# A nanobody against the Lj965 prophage protein

A glutamate sits on a helix of the Lj965 prophage protein from Lactobacillus, with nanobody tryptophan, asparagine and arginine side chains gathered around it. This protein is our target. Every structure and effect we discuss comes from prediction, with nothing measured.

The target sequence, possibly a single domain: MNNPTKNRLITEDEAIELTMTSNNLTAGLDAIETIALNLKCKDKKEVDQLAGLIAGMKALSTKNSNFLENLVMKF

Our starting nanobody: QVQLQESGGGLVQPGGSLRLSCAASGLINGNNWMSWYRQAPGKERELVATTNSRGSNIQYADSVKGRFTISRDNAKNTVSLQMNSLKPEDTAVYYCNLIDLEDYKRLQYWGQGTQVTVSS

Here is the predicted structure of the unmutated complex.
Amino acid sequence: MNNPTKNRLITEDEAIELTMTSNNLTAGLDAIETIALNLKCKDKKEVDQLAGLIAGMKALSTKNSNFLENLVMKF
Amino acid sequence: QVQLQESGGGLVQPGGSLRLSCAASGLINGNNWMSWYRQAPGKERELVATTNSRGSNIQYADSVKGRFTISRDNAKNTVSLQMNSLKPEDTAVYYCNLIDLEDYKRLQYWGQGTQVTVSS
Repeated sequence: MNNPTKNRLITEDEAIELTMTSNNLTAGLDAIETIALNLKCKDKKEVDQLAGLIAGMKALSTKNSNFLENLVMKF
Repeated sequence: QVQLQESGGGLVQPGGSLRLSCAASGLINGNNWMSWYRQAPGKERELVATTNSRGSNIQYADSVKGRFTISRDNAKNTVSLQMNSLKPEDTAVYYCNLIDLEDYKRLQYWGQGTQVTVSS
């Protein structure tokens, strides 16, 4: 079944590393979001903008994490 | 080392409901999946439902979609499977499974299983 024009496969170790890296980034963004949402500031506008930016980055990282988790699950 | 303990199995009539629970003890990080598998007599063990720790990647076997719901409580380190509209075909031993990624290794843990019997 070998076909030299087929897509390259990544190793299980590579898939695990990518998944752990992405999951750790996603967890870090979640923690930062939690901090931002719990800040006690009189001027909430900048804190709300920061929380919104973090949420956007977390959504992107979550999508990447889900894809990589699915890749690991196929091994 | 993680240990998994299932509960909630039993005998139920077709169309009935059961809720399975699995408690994980030990150290668990956010790089893991908790899943339910089942094995009926004479059949291979099959994936029923799985969820990651964030609840953002949830998958079901086609045969249970719309009837079963997996949920996870990270504060209690538990995963649950709400099984509605049960059919005789759902009769099996249900196993809790954890896949954990730690130190660039894939570690897998299984519970002892809990019997679900759907019969008149």

That glutamate is target Glu69. Numbering runs sequentially along each chain, without an antibody scheme. Each candidate makes replacements in the working design, our best nanobody so far, and is compared with it.

## Across the binding loops

We begin with lysine in place of Arg54, tryptophan in place of Gln59, tyrosine in place of Leu101 and phenylalanine in place of Tyr104. In CDR2, Arg54 forms a salt bridge with target Glu69 and hydrogen bonds to Asn23 and Asn66, while Gln59 bonds to target Asn70. In CDR3, Leu101 rests on target Ile16, Thr19 and Met20, and Tyr104 on Glu17 and Met20.

Computed binding goes down sharply. No reliable pose emerges, so we cannot single out a cause.

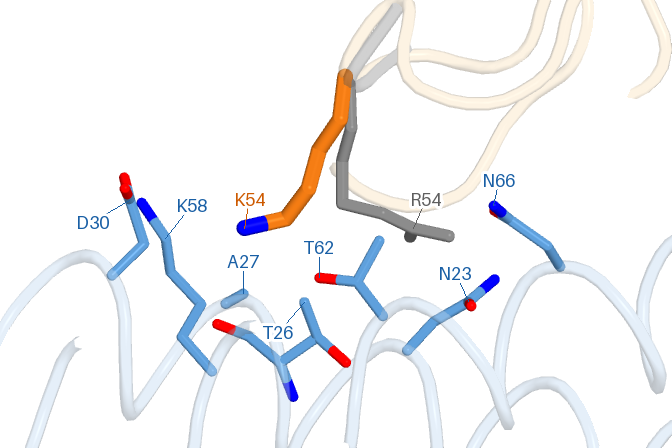
Lysine in place of Arg54, overlaid on the earlier pose near target Asn23 and Asn66, with the old side chain gray, the new orange and target residues blue. Only one of the repeated predictions is pictured each time, with dashes for its possible hydrogen bonds; only those that persist from model to model count as bonds in the text.

Next come valine in place of Leu101 and tyrosine in place of Arg106, a CDR3 residue that only grazes target Glu12, Ile16, Val72 and Phe75. The modelled interaction gets much weaker, and the pose is uncertain. Valine may fall short of leucine's hydrophobic patch, or the lost charge may matter.

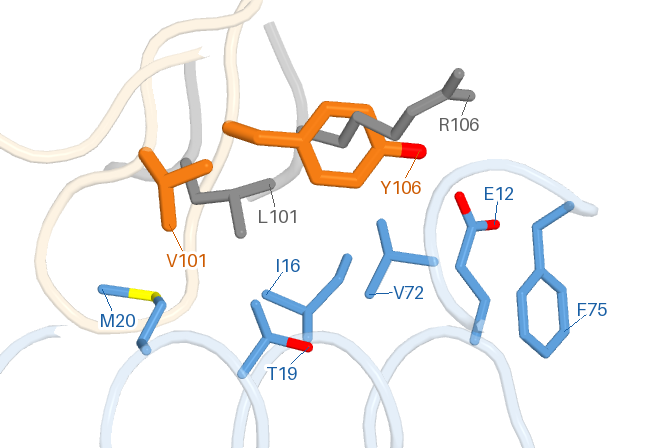
Valine in place of Leu101 and tyrosine in place of Arg106, overlaid on the earlier pose near target Glu12, Ile16 and Met20.

Now take aspartate in place of Asn29 in CDR1, with alanine in place of Glu102 in CDR3. Neither original residue holds a steady target contact. Computed binding is essentially unchanged. The new residues make no lasting contact either, which probably explains it, and we keep the starting design.

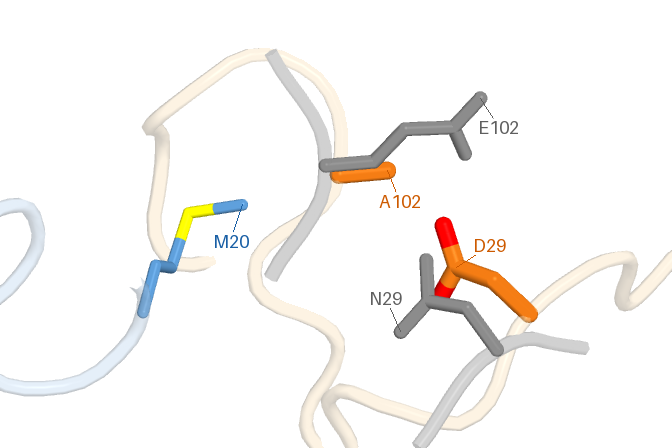
Aspartate in place of Asn29 and alanine in place of Glu102, with target Met20.

## The aromatic ring and the loops around it

Consider phenylalanine in place of Trp33, whose CDR1 ring lies against target Glu69, Val72 and Met73. The prediction comes out about level. The smaller ring keeps Glu69 and Met73, suggesting that its lost contact with Val72 is dispensable. Tryptophan stays.

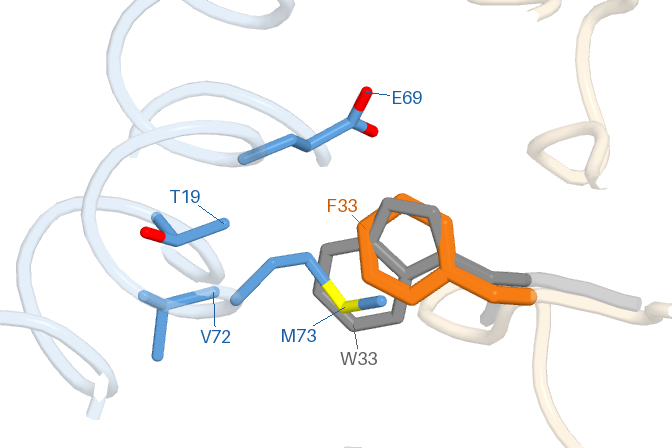
Phenylalanine in place of Trp33, beside target Glu69, Val72 and Met73.

Here we have aspartate in place of Asn31, histidine in place of Arg54, glutamate in place of Leu101 and glutamine in place of Glu102. Asn31, in CDR1, lies on target Met20 and hydrogen bonds to Asn23. Arg54 holds its salt bridge, Leu101 covers its patch, and Glu102 is free.

This set is expected to reduce affinity greatly, and it gives no dependable pose. Removing arginine's charge and putting an acid on a hydrophobic patch are both plausible causes.

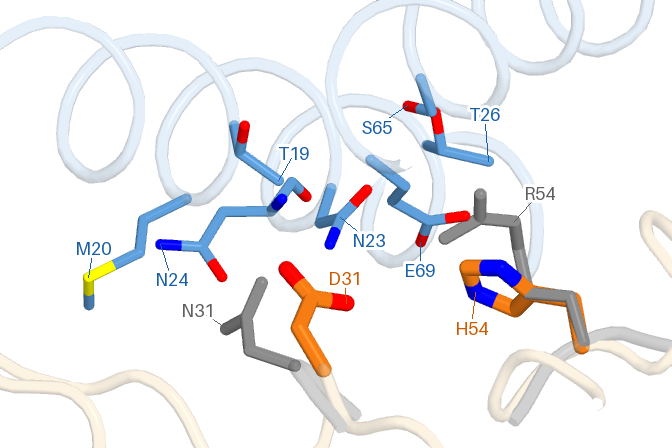
Aspartate in place of Asn31 and histidine in place of Arg54, overlaid on the earlier pose near target Met20, Asn23 and Glu69.

Another candidate has isoleucine in place of Asn31, asparagine in place of Arg54, histidine in place of Gln59 and tryptophan in place of Arg106. The first three originals hydrogen bond to target asparagines, while Arg106 makes only glancing contact. The candidate comes out far behind in the prediction. Its placement is unresolved, perhaps because so much of the polar network changes together.

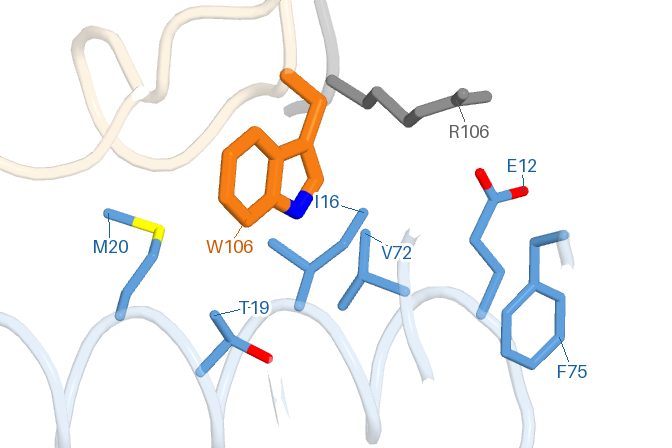
Tryptophan in place of Arg106, overlaid on the earlier pose near target Glu12, Val72 and Phe75.

## The edges of the site

What about glycine in place of Tyr104, the ring resting on target Glu17 and Met20? Computed binding goes up, and this becomes the working design. Glycine merely brushes target Asp13, Ile16 and Met20, so new contacts do not explain the gain. Perhaps tyrosine fits this acidic edge poorly, or glycine lets the loop settle.

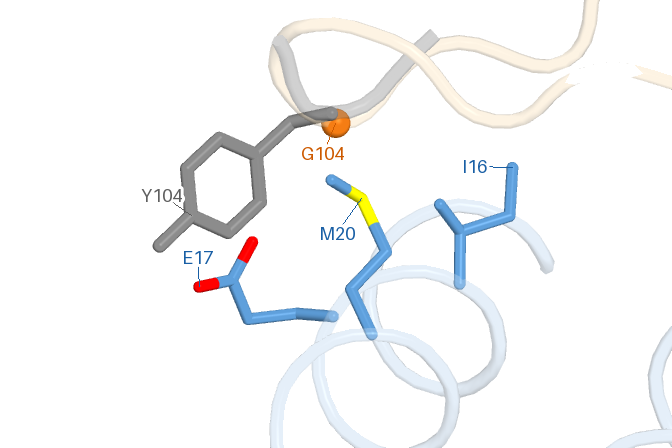
Glycine in place of Tyr104, near target Ile16, Glu17 and Met20.

We add isoleucine in place of Gly30, which has no stable contact from CDR1, and aspartate in place of Ser56, which hydrogen bonds from CDR2 to target Asn66. The pair is predicted to improve binding, and we carry both forward.

Ile30 now packs against target Asn23, a possible source of the gain. Asp56 loses the serine's bonds and sits near the like-charged Glu69, so its contacts suggest no benefit. We cannot separate their effects.

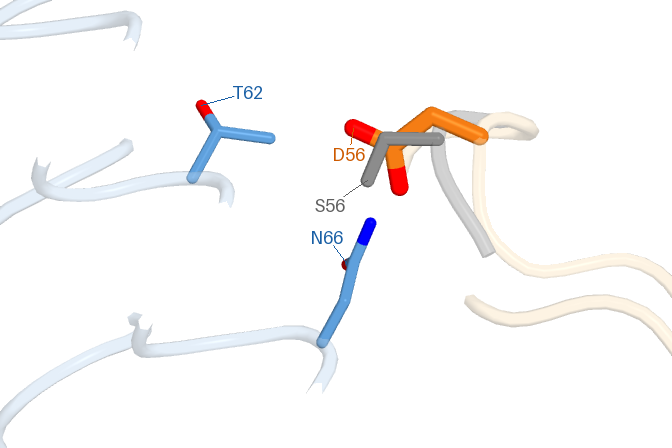
Aspartate in place of Ser56, near target Thr62 and Asn66.

Back in CDR3, we try histidine in place of the lightly touching Gly104 and tryptophan in place of Arg106. By now, Arg106 forms a salt bridge with target Glu12 and a hydrogen bond to the backbone of Val72. The modelled interaction gets far weaker, with no trustworthy pose. Tryptophan cannot supply that salt bridge, which may be part of the reason.

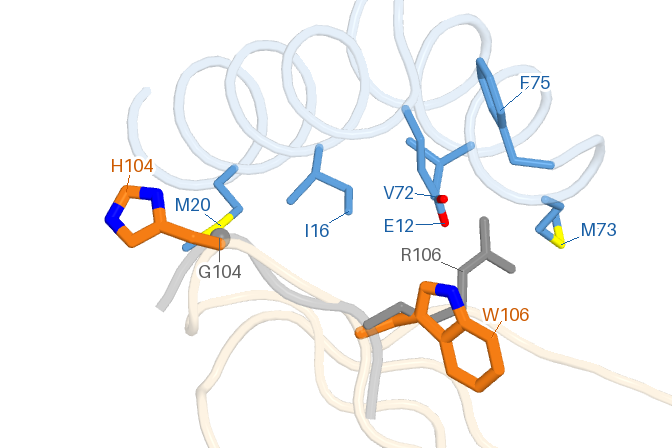
Histidine in place of Gly104 and tryptophan in place of Arg106, overlaid on the earlier pose near target Glu12, Met20 and Val72.

Now comes phenylalanine in place of Ile30, which leans on target Asn23, with tyrosine in place of Gly104, which skims the surface. Computed binding goes down. Yet Phe30 spreads over target Asn23, Asn24 and Ala27, and Tyr104 packs against and hydrogen bonds to Glu17. Given the earlier gain on removing it, tyrosine is the likelier cause. More contact need not mean a better fit.

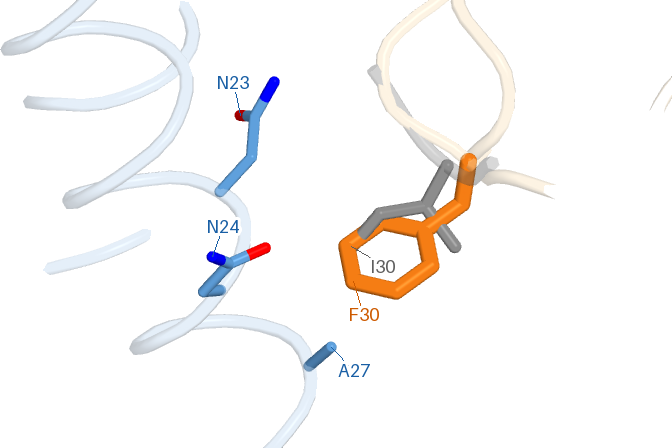
Phenylalanine in place of Ile30, beside target Asn23, Asn24 and Ala27.

## The polar network

This candidate carries phenylalanine in place of Asn31, threonine in place of Asp56, tyrosine in place of Asn57 and tryptophan in place of Arg106. Asn31 now bonds to target Asn23 and Asn24, and Asn57 to Glu69 and Asn70. Asp56 lies near target Glu69, and Arg106 pairs with Glu12.

These replacements are predicted to impair binding severely, leaving the pose undetermined. Bulky rings probably cannot reproduce the polar contacts they displace.

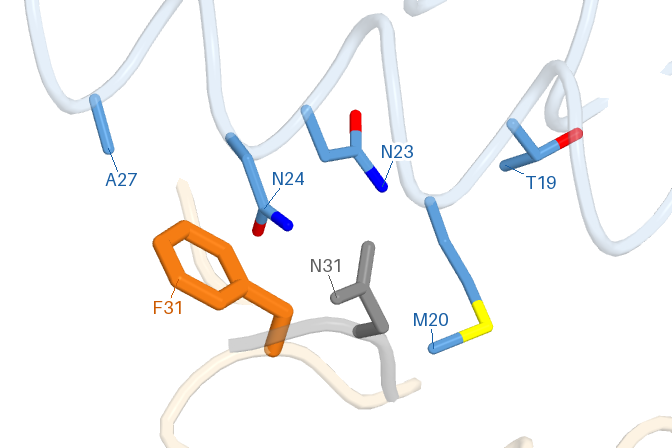
Phenylalanine in place of Asn31, overlaid on the earlier pose near target Met20, Asn23 and Asn24.

Next are threonine in place of Asn31, tyrosine in place of both Asn52 and Arg54, and serine in place of Gly104. Asn31 bonds to the target asparagines, Asn52 and Arg54 both grip target Glu69, and Gly104 hardly touches. Computed binding goes down steeply. Without a convincing pose, we can only suspect that the tyrosines disrupt the network around Glu69.

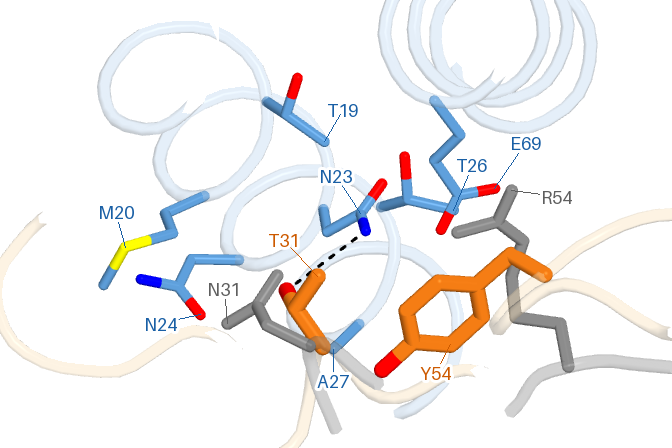
Threonine in place of Asn31 and tyrosine in place of Arg54, overlaid on the earlier pose near target Asn23, Asn24 and Glu69.

Then we try isoleucine in place of Asp56, near target Glu69, and lysine in place of Arg106, the partner of target Glu12 and Val72. A large reduction in affinity is expected. Lysine keeps both the salt bridge and the backbone bond, while Ile56 just grazes target Thr62. The contacts leave this drop unexplained.

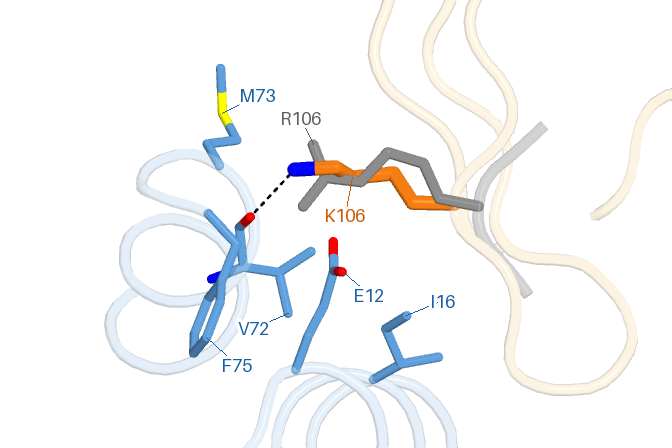
Lysine in place of Arg106, near target Glu12 and Val72.

## The acidic residues and the hydrophobic patch

Take serine in place of Asn32, tyrosine in place of Trp33, valine in place of Asp100 and arginine in place of Gly104. Asn32 and Asp100 have no steady contacts, Trp33 lies on target Glu69, Val72 and Met73, and Gly104 passes lightly by Asp13. The candidate comes out ahead in the prediction and becomes the working design.

Tyr33 keeps the packing on target Glu69 and Met73 and adds hydrogen bonds to Asn23 and Glu69. Arg104 forms salt bridges with target Asp13 and Glu17, and Ile30 gains contact with Asn24. Ser32 and Val100 make no steady contact. The hydroxyl and the positive charge both seem well matched, though neither is tested alone.

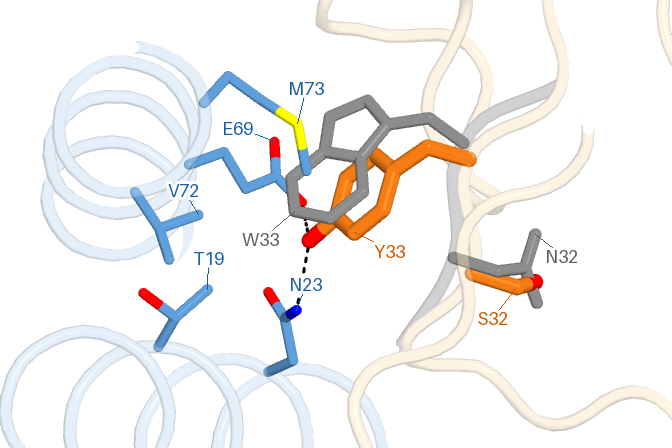
Tyrosine in place of Trp33 and serine in place of Asn32, near target Asn23, Glu69 and Met73.

We follow with arginine in place of Tyr33, which bridges target Asn23 and Glu69, and tyrosine in place of Arg106, which pairs with target Glu12. The modelled interaction gets much weaker.

Arg33 forms a salt bridge with target Glu69 but loses Asn23, and Tyr106 only skims Glu12 and Ile16. Nanobody Asn31 also loses its bond to target Asn24, and nanobody Ile99 its packing on Met73. The new charge pair apparently cannot offset these losses.

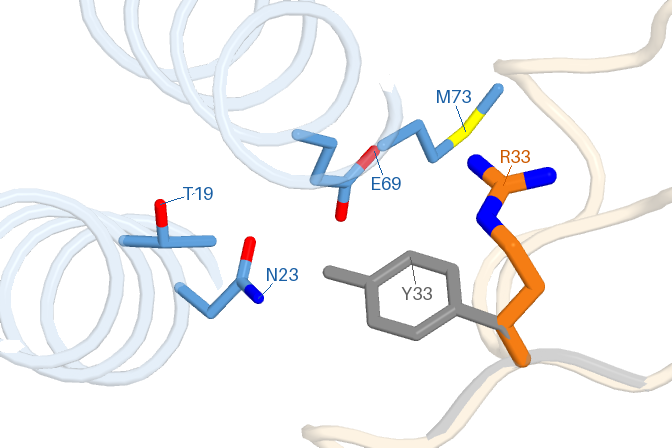
Arginine in place of Tyr33, near target Asn23, Glu69 and Met73.

Now consider glutamate in place of Arg54, the salt bridge partner of target Glu69, and valine in place of Leu101, which covers target Ile16, Thr19 and Met20. The pair is predicted to impair binding heavily, and no credible pose remains. Repulsion from Glu69 and poorer hydrophobic coverage could both contribute.

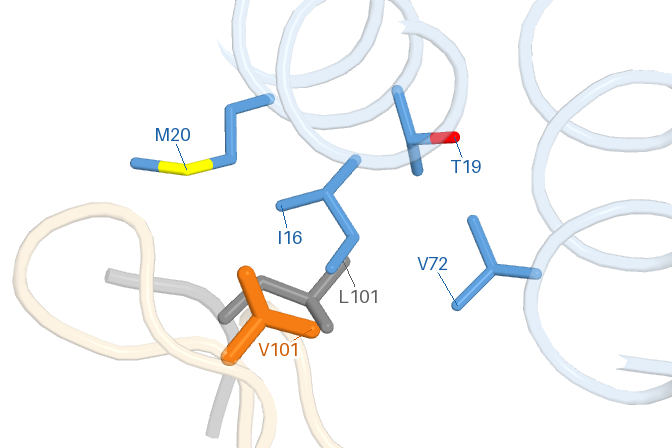
Valine in place of Leu101, near target Ile16, Thr19 and Met20.

## What the target wants

Our best design carries Ile30, Ser32, Tyr33, Asp56, Val100 and Arg104. It comes out far ahead of the start in the prediction, with a confidently modelled interface.

Its sequence: QVQLQESGGGLVQPGGSLRLSCAASGLININSYMSWYRQAPGKERELVATTNSRGDNIQYADSVKGRFTISRDNAKNTVSLQMNSLKPEDTAVYYCNLIVLEDRKRLQYWGQGTQVTVSS

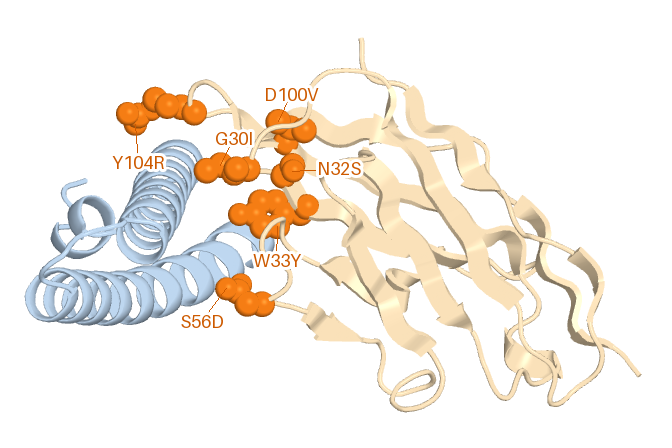
The final complex, with the target pale blue, the nanobody pale orange and side chains that differ from the start as orange spheres.

The predictions favor a polar network around target Glu69 and the nearby asparagines, supplied by nanobody Asn31, Tyr33, Asn52, Arg54, Asn57 and Gln59. Position 33 suits an aromatic ring, possibly best with a hydroxyl. Aliphatic side chains provide packing: Leu101 on target Ile16, Thr19 and Met20, Ile99 on Met73, and Ile30 on Asn23 and Asn24. The target's acidic edge at Glu12, Asp13 and Glu17 appears to suit arginines at nanobody positions 104 and 106.

The predictions argue against tyrosine at 104, bulky rings replacing the bonding asparagines, and replacing Arg54, Leu101 or Arg106. Every candidate altering one of those three falls far behind in computed binding, though always with other replacements present, so their individual importance remains an inference.